# Reading a minibinder's interface with ribonuclease H

The starting design is a 75-residue minibinder that rests its second and fourth helices against a patch of helix and loop on ribonuclease H from the Terrabacteria group. All structures and outcomes here are computed predictions, and none comes from an experiment.

Target sequence: MPEKKKYYAVKNGRKTGIFSSWLECKEQIHSYSGALYKGFATMDEAQNYMGTKLTLVPPSKVTVNELKEKHHIYVDGSYRNNRYSWGFAVFFQGQLIHTANGLGTSISAAKLHNVAGEVEASIQAVLWAEKEKLESIVIYHDYIGISEWAERRWKTNNDVTKQYAAFMADYLGWVTFRKISGHTGIEGNELADKLAKAALESS

Starting design: MDPEERRAMEVQIREAFPRHELAALWEQLPTEALVELLALLRQGNLNVPEEARPRLERLLFYILAERNRARRARQ

Co-folded model of the target and the binder:
Amino acid sequence: MPEKKKYYAVKNGRKTGIFSSWLECKEQIHSYSGALYKGFATMDEAQNYMGTKLTLVPPSKVTVNELKEKHHIYVDGSYRNNRYSWGFAVFFQGQLIHTANGLGTSISAAKLHNVAGEVEASIQAVLWAEKEKLESIVIYHDYIGISEWAERRWKTNNDVTKQYAAFMADYLGWVTFRKISGHTGIEGNELADKLAKAALESS
Amino acid sequence: MDPEERRAMEVQIREAFPRHELAALWEQLPTEALVELLALLRQGNLNVPEEARPRLERLLFYILAERNRARRARQ
Repeated sequence: MPEKKKYYAVKNGRKTGIFSSWLECKEQIHSYSGALYKGFATMDEAQNYMGTKLTLVPPSKVTVNELKEKHHIYVDGSYRNNRYSWGFAVFFQGQLIHTANGLGTSISAAKLHNVAGEVEASIQAVLWAEKEKLESIVIYHDYIGISEWAERRWKTNNDVTKQYAAFMADYLGWVTFRKISGHTGIEGNELADKLAKAALESS
Repeated sequence: MDPEERRAMEVQIREAFPRHELAALWEQLPTEALVELLALLRQGNLNVPEEARPRLERLLFYILAERNRARRARQ
């Protein structure tokens, strides 16, 4: 069943932005050539649609040279019953070449729920890539904090994120971060999600 | 960098590398020291584990590039 929509995001119209009623949205798009809008149940979804929350580069926009020359690693985490897990999938030249997953082992990190898993997946992906002697990697992540903590644009407020940022500091410039939306149907993101969930189910 | 300073740095690198603490080691060093370290590394004149060399080179280059960009932005 369709969820009740509470937010309407207008990308192109008389006024752009997020509106809390259909009537306000309709005023911006009615009889407006090239109007572009969508309704959402949550503010977070609306903000993601507008791009105001983060800068996104979907895999479908990756250039031929970038696809050909770099390893693209999708990371995700999962959380259930006070336990978290992680998963990552590696693509090179458009082909899946490696996957990994596991359970999280930190009680303090479990407080971050599936974000803890995404943090761990990112760490494990870097460790794997370094062991494989890769020249550079691109990490695709759903939670914006993955890049913001690593690149020190966000303050770290707990031991988990502080340790994550310190770890990633050794790899800045070699790791590139790209934010993706978790519900866009991107194959790599969906696979990383399934890998993380599988780790929880096999426990 | 004199021989004693080089040896001390080599010890610090050996300790920091497996702990992922190289960035913290170098953030406090002056730019000329980092330039010298990168040159020594590329010449094979820095006694460090072979497995550490790629991360060392990448990180030193990154930090130097970041500092140069910051200098140009102030001008």

The backbone of binder residues Glu21, Leu22 and Ala23, at the start of helix 2, hydrogen-bonds to the target's Asp170. Nearby, the binder's His20 meets target Phe167 and Tyr171, and its Glu27 pairs with target Arg152. From helix 4, the binder's Arg55, Arg58, Leu59 and Tyr62 face target Glu130 and the stretch from Asp170 to Trp174.

Every mutation is in the binder. Each variant is built on the best design so far, called the reference, and compared with it.

## 1. p.Leu59Val

Put plainly, does p.Leu59Val help or harm predicted binding? It helps greatly, and this variant becomes the reference. Leucine and valine at this helix 4 position both lie against the target's Asp170, but the binder settles into a shifted pose. Valine is still nonpolar and one carbon shorter, which may let the helix sit more comfortably against the target.

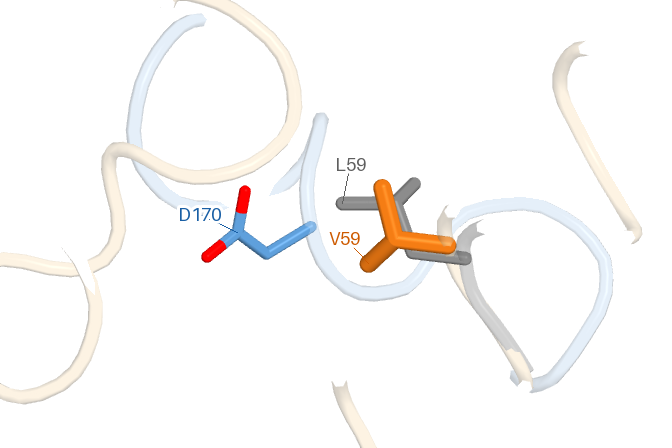
The p.Leu59Val site beside target Asp170, with the old binder laid onto the new pose, the old side chain gray, the new one orange and the target blue. The close-ups each come from a single predicted structure, whose polar contacts are dashed; the text counts only contacts that most of the models share.

## 2. p.His20Ile and p.Arg55Tyr

Is pairing p.His20Ile with p.Arg55Tyr harmful or helpful? Very harmful, the prediction suggests. In the reference, the binder's loop residue His20 touches target Phe167 and hydrogen-bonds to target Tyr171. Binder Arg55 also bonds to that tyrosine and forms salt bridges with target Glu130 and Asp170. The variant cannot be placed reliably. Isoleucine has no polar side-chain atoms and tyrosine no positive charge, so either mutation could be responsible.

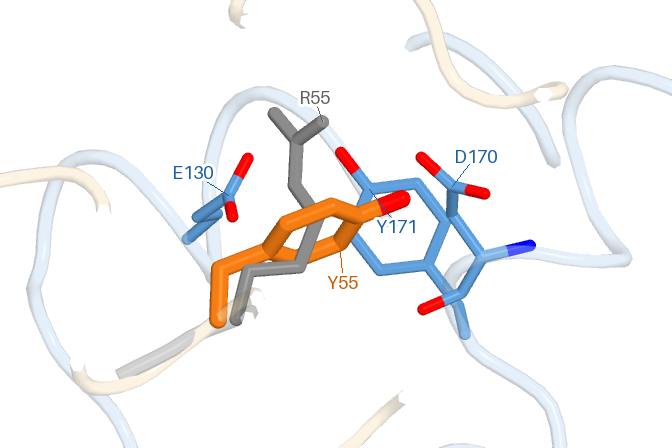
The p.Arg55Tyr site with target Glu130, Asp170 and Tyr171, the variant laid onto the earlier pose.

## 3. p.Tyr62Ile

What is the binding verdict on p.Tyr62Ile? Unfavorable: predicted binding is much weaker. The binder's Tyr62, on helix 4, lies against the target loop at Leu172 and Gly173, whereas isoleucine leaves the docking uncertain. Glycine exposes its backbone, and a broad, flat ring probably covers that surface better than a shorter, branched side chain.

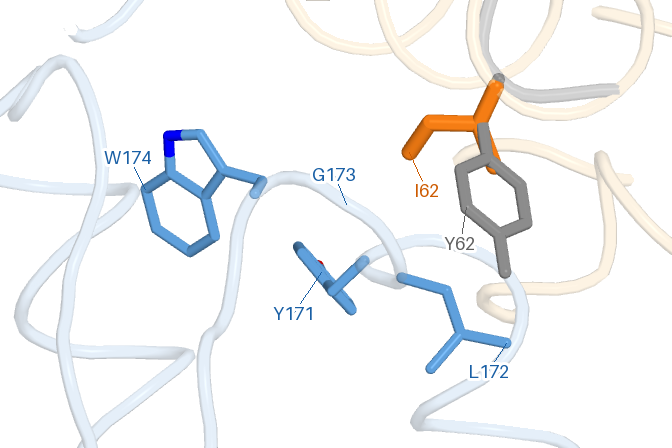
The p.Tyr62Ile site with target Tyr171 through Trp174, overlaid on the earlier pose.

## 4. p.Arg58Phe

Is p.Arg58Phe harmful or helpful to the modelled complex? Harmful, by a wide margin. The binder's Arg58, on helix 4, rests on target Trp174, and with phenylalanine no dependable arrangement emerges. Arginine can lay its positive charge over an aromatic ring, and it suits the acidic residues nearby. Losing that charge may explain the result.

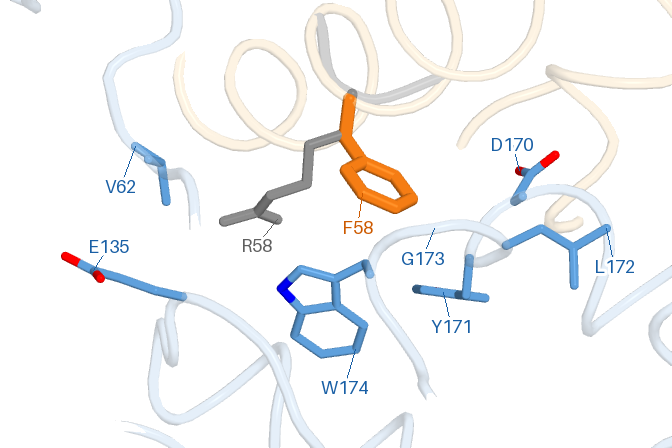
The p.Arg58Phe site among target residues including Glu135, Asp170 and Trp174, overlaid on the earlier pose.

## 5. p.Asn45Tyr and p.Val59Phe

Is the variant with p.Asn45Tyr and p.Val59Phe a stronger or weaker binder than the reference? It is predicted to be much weaker. The binder's Asn45 lies in a loop without lasting target contact, while its Val59 presses on target Asp170. The variant has no trustworthy placement. A bulky ring at position 59 could crowd the interface, although neither mutation is tested alone.

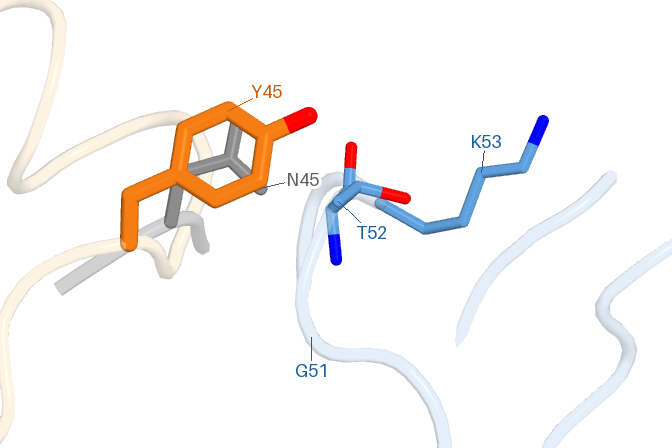
The p.Asn45Tyr site with target Gly51, Thr52 and Lys53, overlaid on the earlier pose.

## 6. p.Phe61Lys

In plain terms, does p.Phe61Lys help or harm predicted binding? It helps, and Lys61 joins Val59 in the reference. Neither side chain at this helix 4 position keeps contact with the target. The pose shifts, and binder Glu27 loses its salt bridge to target Arg152, so the contacts do not explain the gain. Lysine may simply suit this part of the binder's own helix better.

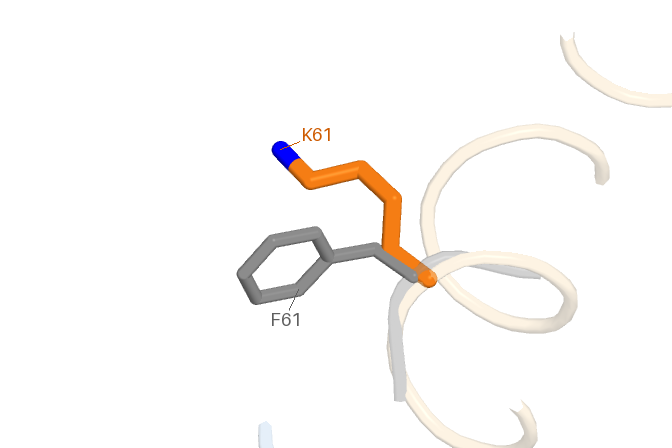
The p.Phe61Lys site, with no target residue near enough to draw.

## 7. p.Asn45Lys

Is p.Asn45Lys harmful or helpful? Neither, apparently: predicted binding is about the same, and the reference keeps Asn45. This binder loop position makes no consistent contact with either side chain, so the added charge seems to find no partner on the target.

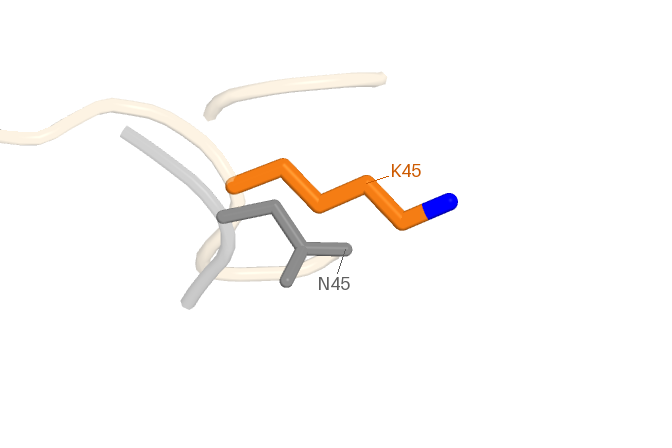
The p.Asn45Lys site, with no target residue in range.

## 8. p.Glu21Trp

What is the binding verdict on p.Glu21Trp? Unfavorable: far weaker binding is expected. The binder's Glu21 opens helix 2 and hydrogen-bonds to target Asp170 through its backbone. With tryptophan, the binder's position becomes uncertain. Tryptophan has the same backbone, so its bulk or the lost charge may disturb the region indirectly.

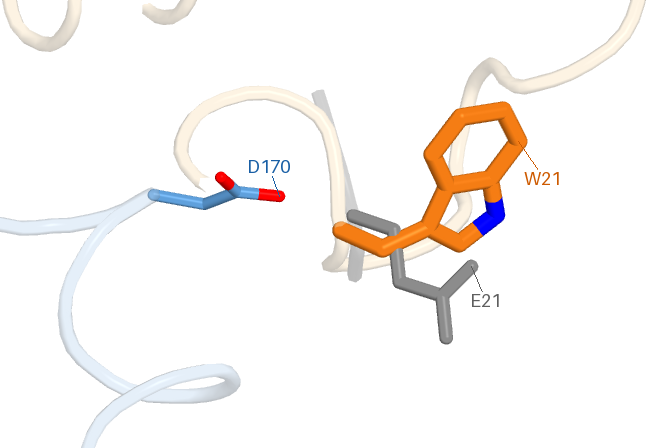
The p.Glu21Trp site beside target Asp170.

## 9. p.Glu21Asp

Is p.Glu21Asp harmful or helpful to the predicted complex? Harmful, though less so than tryptophan. Aspartate keeps both the negative charge and the backbone hydrogen bond to target Asp170, so the contacts leave the decline unexplained. Together, the two variants suggest that charge alone is insufficient and that glutamate's length matters.

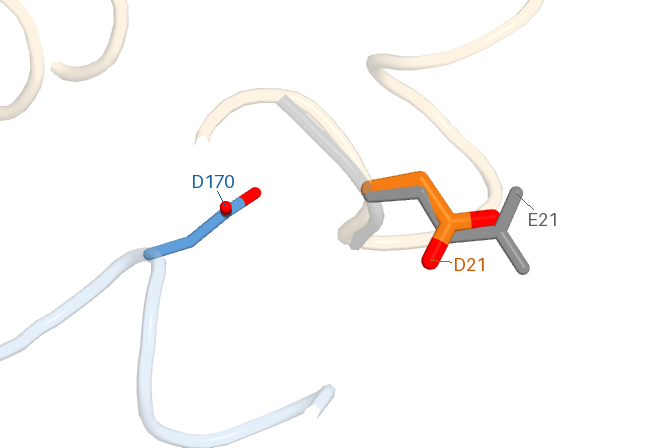
The p.Glu21Asp site beside target Asp170.

## 10. p.Glu50Pro

Is the p.Glu50Pro variant a stronger or weaker binder than the reference? Neither: it is predicted to be about on par, and Glu50 stays. This binder position does not steadily engage the target before or after. Proline often breaks helices, but is probably tolerated here because it falls near the start of helix 4.

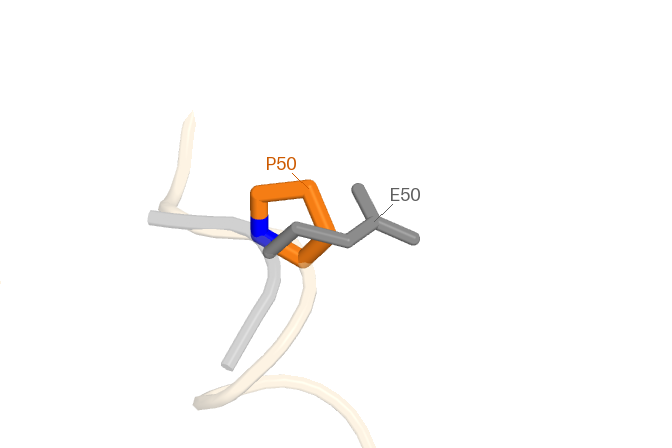
The p.Glu50Pro site, with no target residue close enough to show.

## 11. p.Arg55Asp

Put simply, does p.Arg55Asp help or harm predicted binding? It harms it severely. The binder's Arg55 bridges target Glu130 and Asp170 and bonds to target Tyr171, while the aspartate variant finds no convincing fit. A short, negative side chain would be expected to forfeit the salt bridges and repel those acids.

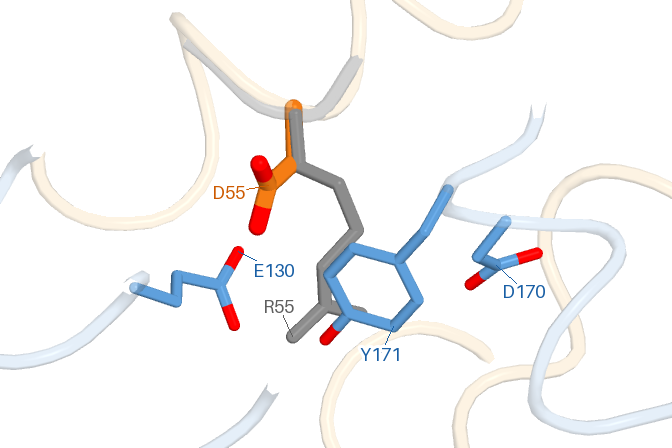
The p.Arg55Asp site with target Glu130, Asp170 and Tyr171, overlaid on the earlier pose.

## 12. p.His20Ile and p.Val48Phe

Is pairing p.His20Ile with p.Val48Phe harmful or helpful? Very harmful, going by the prediction. Of these binder loop residues, His20 engages target Phe167 and Tyr171, while Val48 has no regular target partner. After mutation, the complex is too uncertain to read. Suspicion falls on the lost histidine, as the interface residue, but p.Val48Phe may contribute.

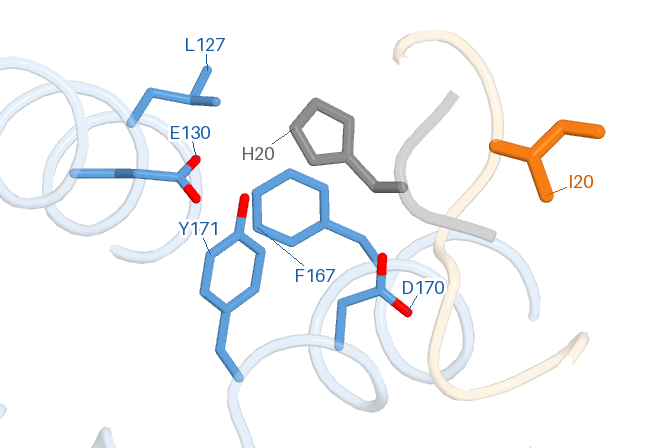
The p.His20Ile site among target residues including Phe167 and Tyr171, overlaid on the earlier pose.

## 13. p.His20Leu

What is the binding verdict on p.His20Leu? Unfavorable: computed binding is far weaker. Leucine loses the hydrogen bond to target Tyr171 and only grazes target Phe167 and Asp170. The pose shifts and new contacts appear, including a salt bridge from binder Arg19 to target Glu120. However, target Asp170 loses its backbone bond from binder Glu21 and its packing with binder Arg55, and binder Ala23 leaves target Ala169. This single mutation suggests that histidine's polar ring helps align the surrounding interface.

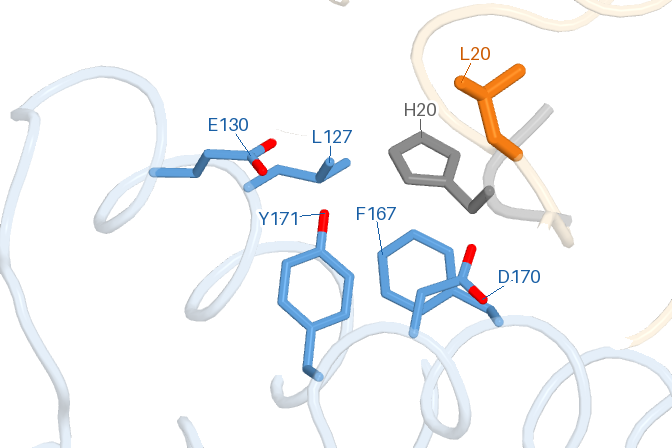
The p.His20Leu site among target residues including Phe167, Asp170 and Tyr171.

## 14. p.Arg55Lys

Is p.Arg55Lys harmful or helpful to the modelled complex? Strongly harmful. Lysine retains the salt bridges to target Glu130 and Asp170 and the hydrogen bond to target Tyr171. Only binder Leu22's packing against target Asp170 disappears, which hardly explains so large a decline. Arginine's broad, flat guanidinium group may hold several partners with better geometry than lysine's amino group can.

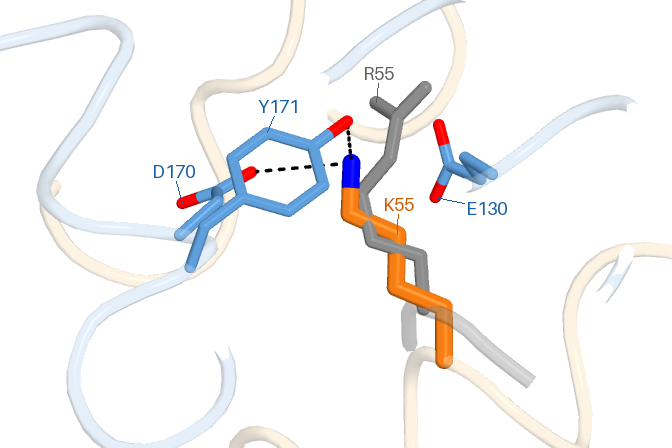
The p.Arg55Lys site with target Glu130, Asp170 and Tyr171.

## 15. p.Tyr62Ser

Is the p.Tyr62Ser variant a stronger or weaker binder than the reference? Much weaker, by prediction. Serine trades tyrosine's packing against target Leu172 and Gly173 for a hydrogen bond to the Leu172 backbone. Taken with the isoleucine result, this suggests that the ring's coverage of the loop is worth more than the new bond.

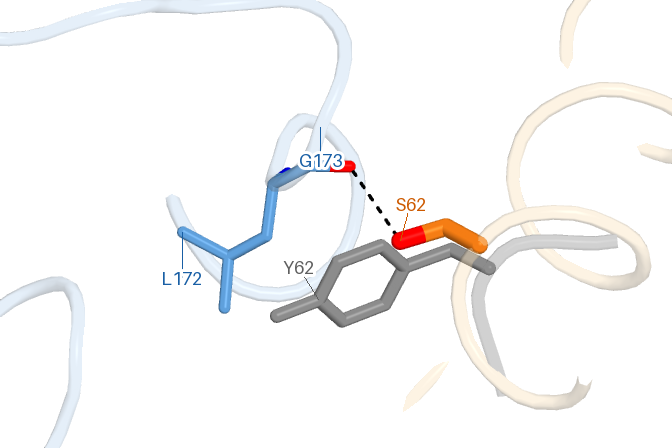
The p.Tyr62Ser site with target Leu172 and Gly173.

## 16. p.Asp2Thr and p.Leu56Ala

Put plainly, do p.Asp2Thr and p.Leu56Ala help or harm predicted binding? Together they help, and both enter the reference. Binder position 2 lies in the opening loop and position 56 in helix 4, and neither holds a target contact before or after. Binder Leu22 stops packing against target Asp170. The contacts do not account for the gain, and neither mutation can be credited alone.

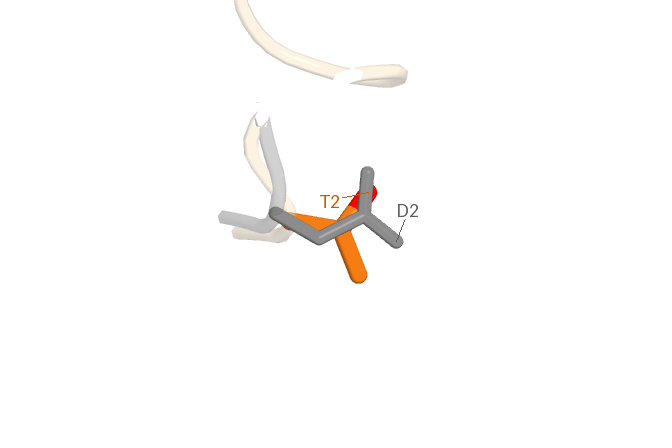
The p.Asp2Thr site, with no target residue near enough to draw.

## The resulting design

The best design is variant 16, carrying p.Asp2Thr, p.Leu56Ala, p.Leu59Val and p.Phe61Lys. It is predicted to bind far better than the start, and its interface is modelled with confidence. Binder Glu27 again pairs with target Arg152, and binder Arg58 also forms a salt bridge with target Glu130.

Final design: MTPEERRAMEVQIREAFPRHELAALWEQLPTEALVELLALLRQGNLNVPEEARPRAERVLKYILAERNRARRARQ

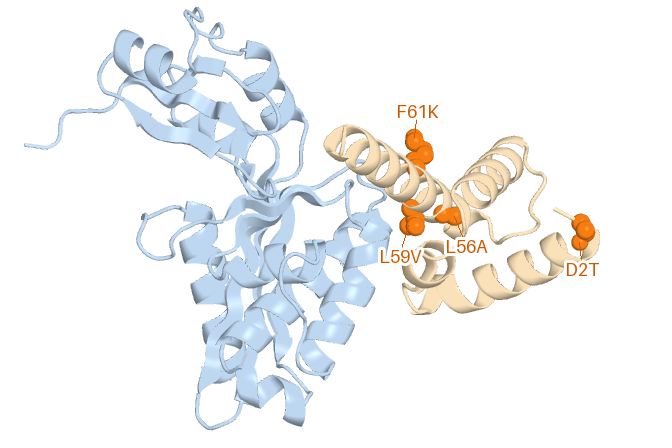
The whole final complex, with the target pale blue, the binder pale orange and side chains that differ from the start as orange spheres.

## What this target wants

The predictions favor a binder organized around the target's Asp170, with the backbone of binder residues 21 to 23 bonding to it and a compact valine at position 59 beside it. They favor arginine at binder position 55 for target Glu130, Asp170 and Tyr171, and another at 58 against target Trp174. Histidine at binder position 20 suits target Phe167 and Tyr171, tyrosine at 62 covers target Leu172 and Gly173, and glutamate is preferred at 21. Away from direct contact, they favor the binder's Lys61, and Thr2 together with Ala56.

The changes to avoid, by these predictions, are aliphatic replacements for the rings at binder positions 20 and 62, serine at 62, and bulky aromatics at 21 or 58. Aromatics at 55 and 59 are also suspect, though tested only alongside other mutations. Reversing the charge at 55 is strongly disfavored, and conserving charge is no guarantee: lysine at 55 and aspartate at 21 keep their target contacts yet weaken predicted binding.